# A minibinder against a Klebsiella PAAR domain

The binder covers an exposed β-strand of a PAAR domain-containing protein from *Klebsiella pneumoniae*, together with the loops around it and a helix near the target's N-terminus. It is a 68-residue minibinder whose third strand pairs with that target strand through backbone hydrogen bonds.

Target sequence: VAELESMLQRPVLHIFRGATIGSLTRHGGVIRETSGKSTLDGHYSARVGDKVVYPDGREATIICGAGKGRVMHGESMALVGSMLDNGDEIISTPQGCQMFVFREGDALPDGFLTVPGDKH

Starting binder: GKKTVNITLRKDKDGNLYFRKFIRSKKSSFEIEYKLPKSQISKINYDDFGLDDEEVRLFKKALKKLLQ

In silico complex, binder last:
């Protein structure tokens, strides 16, 4: 109890929120469908592999997410901050119920917001 | 590497449930927080939280204690 309470006193450094249907991207895309059935705040939660749709009908694919921090039936949860295969980024989410919190001294789970092949 | 998981629950003054899952392993340390409106407490879908069977047991034990 005392150790857990001490850990909660460390300053918060980063907050990352799950992306869902209705999440927007920096260059005007939106998540309109998801492949999974999990929800956040009544919104279907997006995961790596899901599509973002643009006003002109083009699509892009979400290519990174929470990694081992949250796997939903074999694919990681997409987040605000997740990148797309066209270089765009998810920047908002309509859900307010879920967040990852990283405090001073914390370490990211494997694959957290890691774009495949980015570390050549 | 072994993983340690701690689960805490609390209610706010409006009856909303706050669930925190703290994960520590050799390679990672972080927390996931969820807010569940009081109208949803009686019909929780545990898949939405990403809990394995043992974590569901811990959650249910903590919830029962909180609601007593």
């Amino acid at each position: 109890v005392a150790e857990l309470e001490s850990m909660l006193q460390r300053p918060v450094l980063h907050i990352f929120r799950g992306a869902t249907i209705g999440s927007l991207t920096r260059h005007g895309g939106v998540i309109r469908e998801t492949s999974g059935k999990s929800t956040l705040d009544g919104h279907y939660s997006a995961r790596v592999g899901d599509k973002v749709v643009y006003p002109d009908g083009r699509e892009a694919t979400i290519i990174c997410g929470a990694g081992k921090g949250r796997v939903m039936h074999g694919e990681s949860m997409a987040l605000v901050g997740s990148m797309l295969d066209n270089g765009d980024e998810i920047i908002s989410t309509p859900q307010g119920c879920q967040m990852f919190v990283f405090r001073e001294g914390d370490a990211l789970p494997d694959g957290f917001l890691t774009v495949p092949g980015d570390k050549h | 590497g072994k993983k340690t998981v701690n689960i805490t629950l609390r209610k706010d003054k409006d009856g909303n449930l706050y669930f925190r899952k703290f994960i520590r392993s050799k390679k990672s340390s972080f927390e996931i927080e969820y807010k569940l409106p009081k109208s949803q407490i009686s019909k929780i879908n545990y898949d939405d939280f990403g809990l394995d069977d043992e974590e569901v047991r811990l959650f249910k034990k903590a919830l029962k204690k909180l609601l007593q």

All structures and outcomes here come from computation, and none has been measured. Each trial makes two substitutions in the binder and is compared with the reference, the best design up to that point.

## The paired strand and its flanks

Trial 1 combines p.Ser29Arg and p.Asp48Asn. Ser29 hydrogen-bonds to target Asp106 and pairs backbones with target Ala107, while Asp48 hydrogen-bonds to both the backbone and side chain of target Thr39. The variant scores below the reference. Asn48 keeps those bonds, and Arg29 forms a salt bridge with Asp106 but also approaches target Arg10. Either that repulsion or the lost charge at binder position 48 could be responsible.

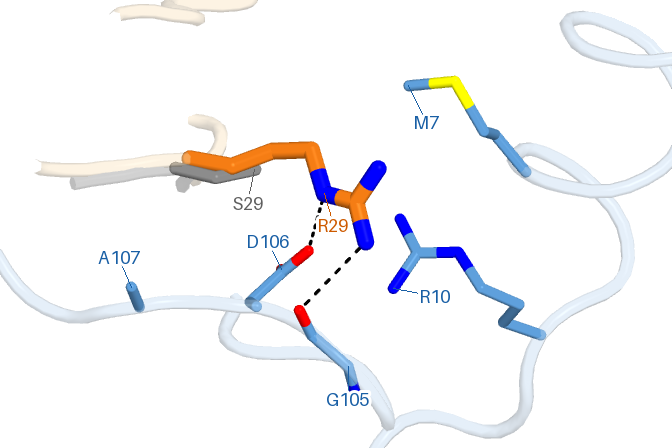
The p.Ser29Arg substitution near target Arg10, Asp106 and Ala107, with the old side chain gray, the new one orange and target residues blue. In every panel, a dashed line is a polar contact in that particular model; the text follows the consensus of the predictions, so the two can differ.

In trial 2, p.Thr8Ala and p.Phe49Met replace residues that only graze target Leu4 and Arg70, respectively. The pair scores level with the reference. The new side chains are just as peripheral, so there was probably little to lose.

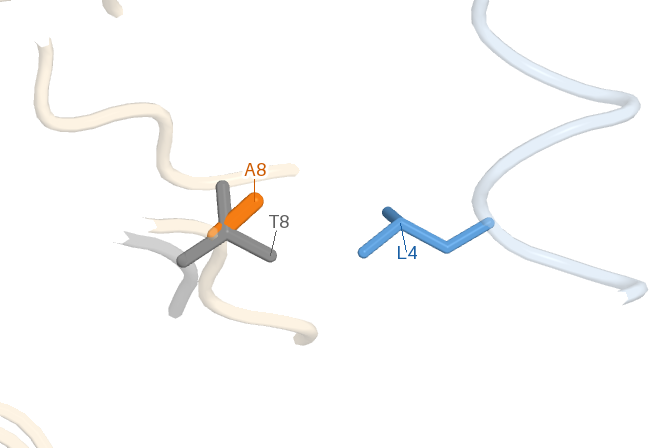
The p.Thr8Ala substitution beside target Leu4.

Trial 3 brings p.Arg20Met and p.Phe30Ala. Arg20 just reaches target Leu8, and Phe30 lies against target Gly69, Phe100, Phe102 and Pro109. This design falls below the reference. Met20 now rests on Leu8, but Ala30 hardly reaches Phe102 and Pro109, and binder residues 28 and 29 lose packing too. A methyl group presumably cannot fill the hydrophobic site that the ring occupied.

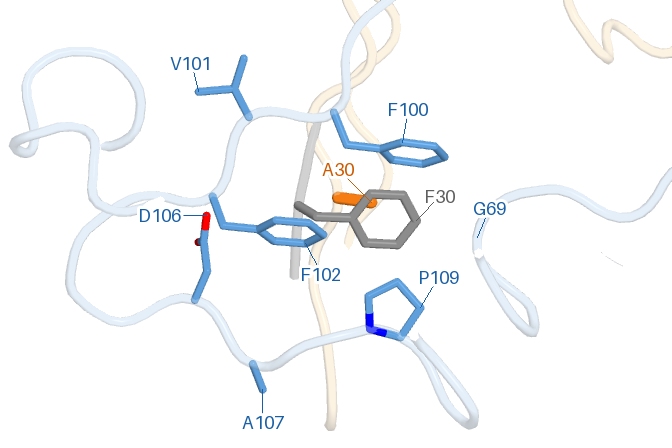
The p.Phe30Ala substitution among target Gly69, Phe100, Phe102 and Pro109.

Trial 4 pairs p.Glu33Ile with p.Pro37Lys. Glu33 lies against target Met99 and hydrogen-bonds to it through the backbone; Pro37 has no persistent contact. The result scores above the reference and takes its place, so both substitutions carry forward. Ile33 keeps the backbone bond and packs against target Val101, while Lys37 stays clear of the target. A β-branched hydrocarbon should suit both the strand and this greasy surface, although removing the loop proline may also contribute.

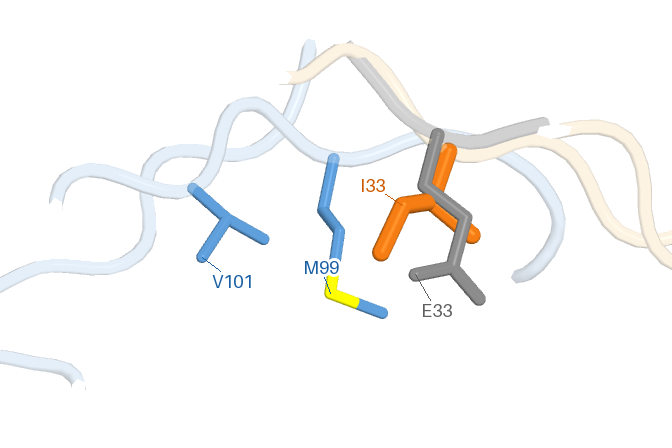
The p.Glu33Ile substitution beside target Met99 and Val101.

Trial 5 tests p.Arg20Thr and p.Tyr34His. In the new reference, Arg20 sits near the like charge of target Arg103, and Tyr34 leans on target Gln98. The score is essentially unchanged. Thr20 makes no lasting contact and His34 still meets Gln98, which suggests that the repulsion is mild and that a smaller polar ring will serve.

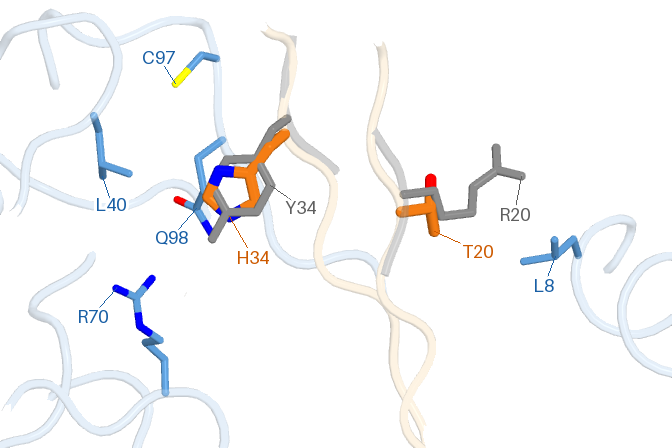
The p.Tyr34His and p.Arg20Thr substitutions, with target Leu8, Leu40, Arg70 and Gln98.

## The target's helix and loops

Trial 6 makes p.Phe22Leu and p.Asp48Leu. Phe22 covers Leu4 and Met7 of the target helix, and Asp48 holds target Thr39. Together they score below the reference. Leu22 no longer reaches the helix, and binder Arg24 loses its contacts there. Leu48 touches target Thr39 and Leu40, but its side chain cannot hydrogen-bond. With both flanks disturbed, the cost cannot be assigned to one.

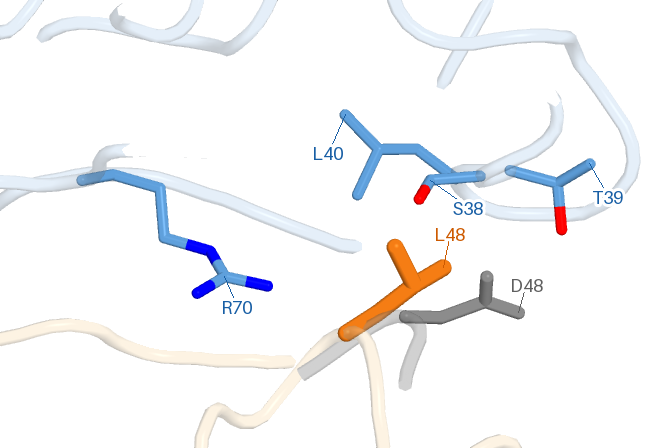
The p.Asp48Leu substitution near target Ser38, Thr39, Leu40 and Arg70.

Trial 7 introduces p.Ser28Glu, at a residue resting on target Pro109, and p.Lys35Val, at one bonded through its backbone to target Cys97. It scores about the same as the reference. Both contacts survive, as one might expect for a loop-edge contact and a bond that needs no particular side chain.

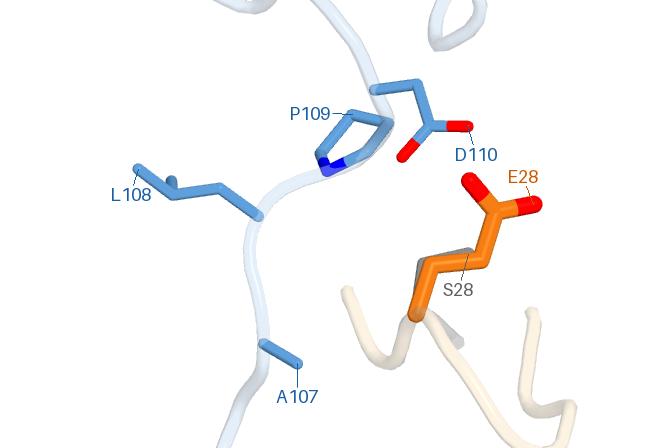
The p.Ser28Glu substitution beside target Ala107, Leu108, Pro109 and Asp110.

Trial 8 combines p.Phe30Arg, in the site lined by target Phe100 and Phe102, with p.Gln40Phe, which replaces a hydrogen-bonding partner of target Asp41. The design drops far below the reference. Phe40 simply lies against Asp41. Arg30 still touches target Phe102 and Pro109 but loses Gly69 and Phe100, and the backbone bond from binder Ser29 to target Ala107 disappears. A charge in this hydrophobic site likely unsettles the end of the strand pairing.

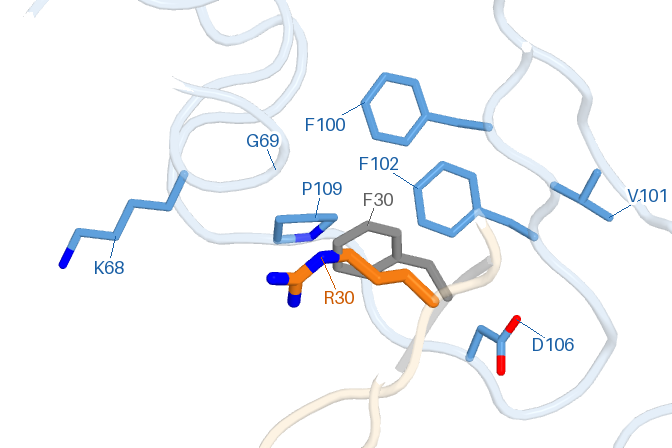
The p.Phe30Arg substitution among target Gly69, Phe100, Phe102 and Pro109.

In trial 9 the substitutions are p.Glu31Tyr and p.Asp48His. Glu31 pairs with and packs against target Val101 and forms a salt bridge with target Arg103; Asp48 is bonded to target Thr39. This variant also scores far below the reference. Tyr31 keeps the backbone bond and reaches target Leu8 but gives up the salt bridge, while His48 touches Thr39 without hydrogen-bonding. Losing polar anchors at two separate sites may explain the size of the drop.

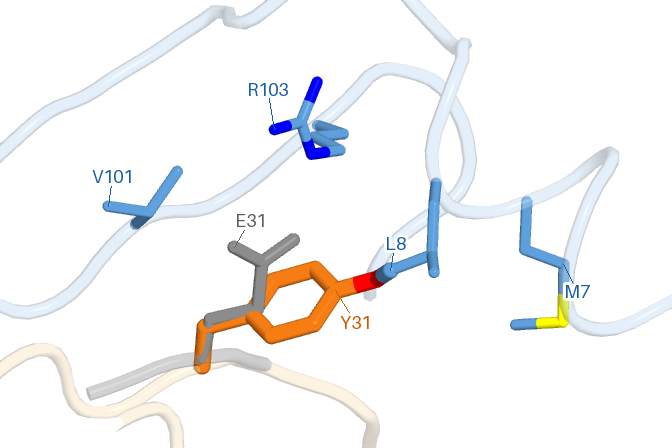
The p.Glu31Tyr substitution with target Met7, Leu8, Val101 and Arg103.

## The two faces of the paired strand

Trial 10 makes p.Phe30Tyr, at the ring resting on target Phe100 and Phe102, and p.Gln40Lys, at the residue bonded to target Asp41. The score matches the reference fairly closely. Tyr30 reproduces the phenylalanine's contacts, so an aromatic ring appears to be what this site needs. Lys40 leaves Asp41 at no apparent cost, which also points to Arg30 as the likelier problem in trial 8.

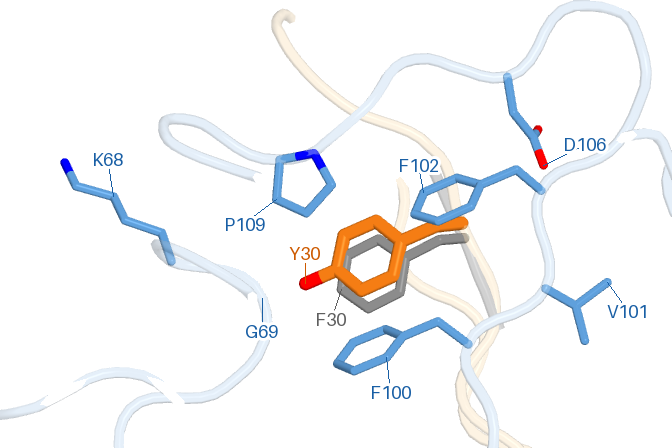
The p.Phe30Tyr substitution among target Gly69, Phe100, Phe102 and Pro109.

Trial 11 reverses a charge with p.Glu31Arg and adds p.Lys35Ile. Glu31 bridges to target Arg103, and Lys35 pairs with target Cys97. The design scores on a par with the reference. Both backbone bonds persist, and Arg31, though close to the positive Arg103, finds a salt bridge with target Asp106. With both charges on offer here, one ion pair can apparently replace another. Binder Arg24 also loses its contacts with the target helix.

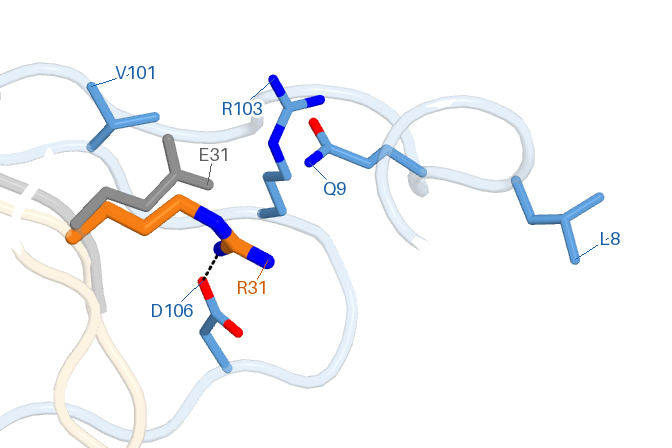
The p.Glu31Arg substitution near target Val101, Arg103 and Asp106.

Trial 12 applies p.Arg24Leu and p.Tyr34Phe. Arg24 forms a salt bridge with target Glu3 and touches target Met7, while Tyr34 lies on target Gln98. The outcome is a score below the reference. Leu24 loses the helix, and Phe34 stays on Gln98. The lost salt bridge is a tempting explanation, but it vanished in trial 11 without penalty. The missing hydroxyl could matter instead; the contacts do not decide it.

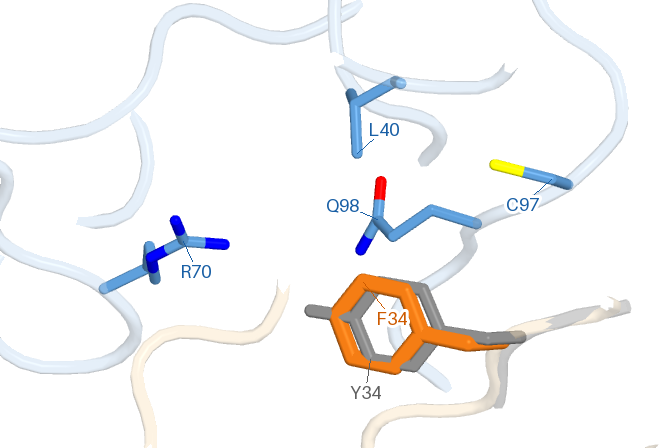
The p.Tyr34Phe substitution with target Leu40, Arg70, Cys97 and Gln98.

Trial 13 joins p.Ser29Leu to p.Asp47Pro. Ser29 bonds to target Asp106 and Ala107; Asp47 bonds to target Ser38 and, through its backbone, to target Arg70. The pair lands far below the reference. Leu29 packs against target Leu4, Met7 and Leu8 and makes a backbone bond to Asp106, but the pairing with Ala107 is gone. Pro47 keeps only the Arg70 bond. The leucine may pull the strand end out of position, and the proline may strain its loop.

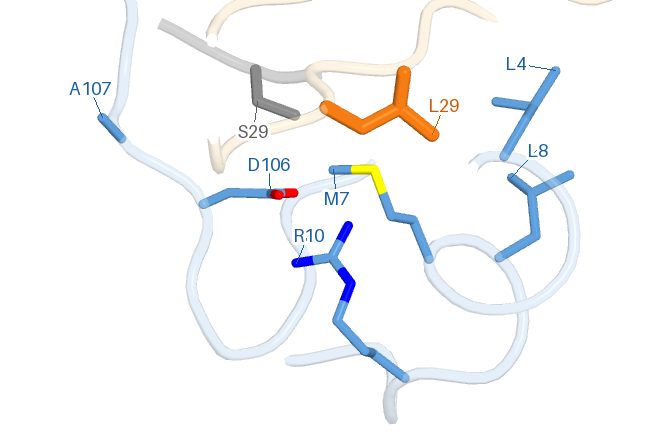
The p.Ser29Leu substitution with target Leu4, Met7, Leu8, Asp106 and Ala107.

Trial 14 combines p.Ile32Gln, at a residue packed against target Phe100, with p.Asp48Leu, again replacing the partner of target Thr39. It scores far below the reference. Gln32 still touches Phe100, but a polar amide is probably a poor match for that ring. Leu48 again forfeits the Thr39 hydrogen bonds, despite touching target Leu40 and gaining a backbone bond to target Arg70.

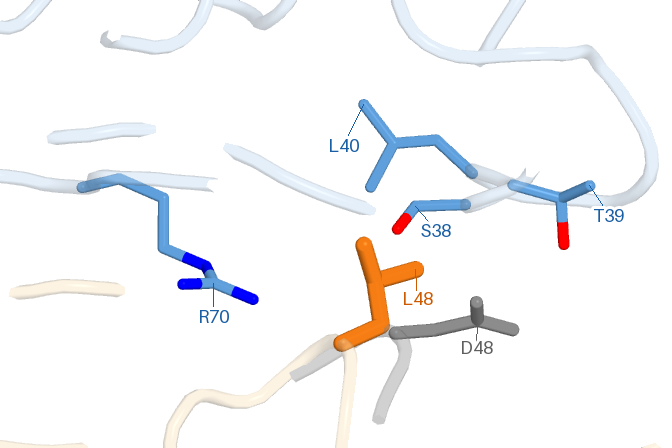
The p.Asp48Leu substitution beside target Ser38, Thr39, Leu40 and Arg70.

Trial 15 makes p.Lys27Gln and p.Ile32Ser. Lys27 only brushes target Ala107, Leu108 and Asp110, whereas Ile32 sits against target Phe100. This variant comes in below the reference. Gln27 remains marginal and Ser32 still reaches Phe100, so the list of partners is unchanged. As with glutamine, the likely loss is hydrophobic surface against the ring.

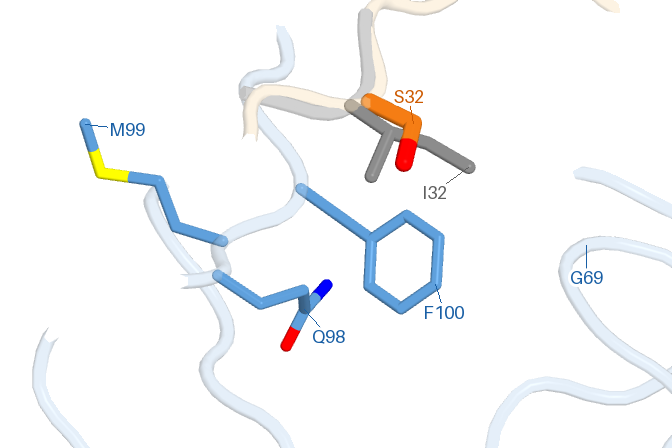
The p.Ile32Ser substitution near target Gly69, Gln98, Met99 and Phe100.

## The binder's scaffold and the target loops at Thr39 and Arg70

Trial 16 changes two residues of the binder's second strand, with p.Tyr18Ile and p.Lys21Leu; neither has a persistent target contact. The design scores above the reference and replaces it, carrying both substitutions forward. The new residues also stay off the target. Elsewhere, binder Glu55 gains a salt bridge with target Arg70, while binder Asp47 loses its bonds to target Ser38 and Arg70. The effect seems indirect, perhaps from better packing within the binder or from removing a positive charge on the side facing Arg70.

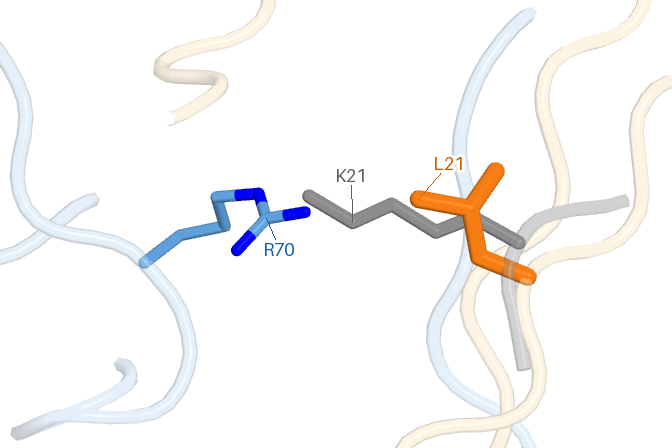
The p.Lys21Leu substitution with target Arg70.

Trial 17 moves to the binder's helix, where p.Leu58Glu and p.Ala62Leu replace residues that do not engage the target. The score stays about level with the reference. Neither new residue makes contact. Target Arg70 exchanges its salt bridge with binder Glu55 for backbone bonds from binder Asp47 and Asp48, suggesting that it can be satisfied in several ways.

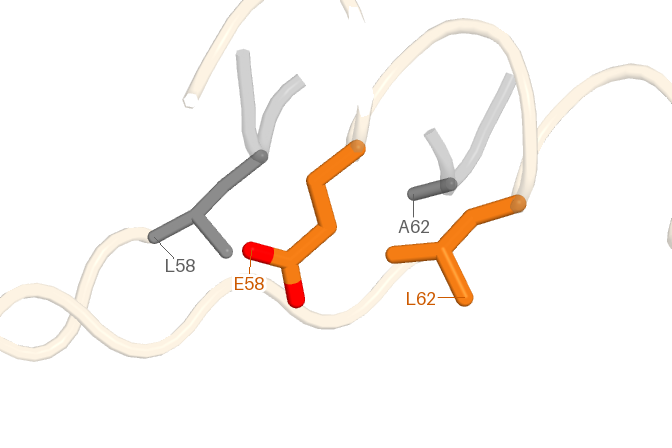
The p.Leu58Glu and p.Ala62Leu substitutions, with no target residue close enough to be drawn.

Trial 18 pairs p.Arg20Tyr with p.Asp48Met. Arg20 lies near target Arg103, and Asp48 packs against target Ser38 and Thr39 while hydrogen-bonding to the latter. The variant scores below the reference. Tyr20 avoids the repulsion and reaches target Leu8, but Met48 merely touches Thr39. Since binder position 20 tolerated threonine, losing the aspartate is the likelier cause.

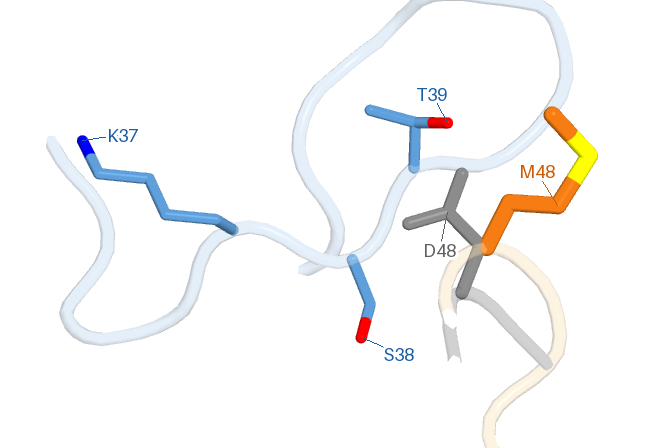
The p.Asp48Met substitution near target Lys37, Ser38 and Thr39.

## The interface as a whole

The best design is that of trial 16, carrying p.Tyr18Ile, p.Lys21Leu, p.Glu33Ile and p.Pro37Lys. It scores far above the starting binder, and its interface is predicted with confidence.

Final binder: GKKTVNITLRKDKDGNLIFRLFIRSKKSSFEIIYKLKKSQISKINYDDFGLDDEEVRLFKKALKKLLQ

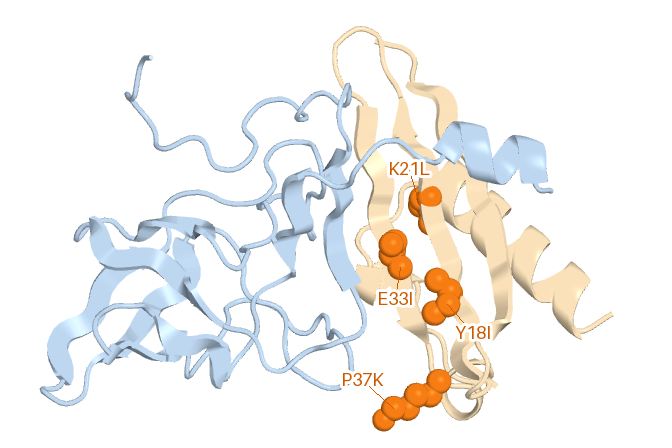
The final complex, with the target pale blue, the binder pale orange and the side chains that differ from the start shown as orange spheres.

The predictions favor a binder strand whose residues 29, 31, 33 and 35 pair with the backbone of target Ala107, Val101, Met99 and Cys97. On one face, they favor phenylalanine or tyrosine at binder position 30 and isoleucine at 32, covering target Phe100 and its neighbors. On the other, they favor isoleucine at 33 over target Met99 and Val101, and a charged residue at 31 that can pair with target Arg103 or Asp106.

On the flanks, the preferred binder residues are serine at 29, bonded to target Asp106, and aspartate at 48, bonded to target Thr39. Every design that replaces either scores lower, even with asparagine preserving the bonds at 48. Binder Phe22 and Arg24 are worth keeping on weaker evidence, while positions 28, 35 and 40 tolerate change. Aliphatic residues at 18 and 21 are favored without touching the target.

Because the substitutions come in pairs, each assignment is an inference. The patterns to avoid are small or charged residues at binder position 30, polar ones at 32, bulk at 29, and trading the hydrogen bonds to target Thr39 for hydrophobic contact.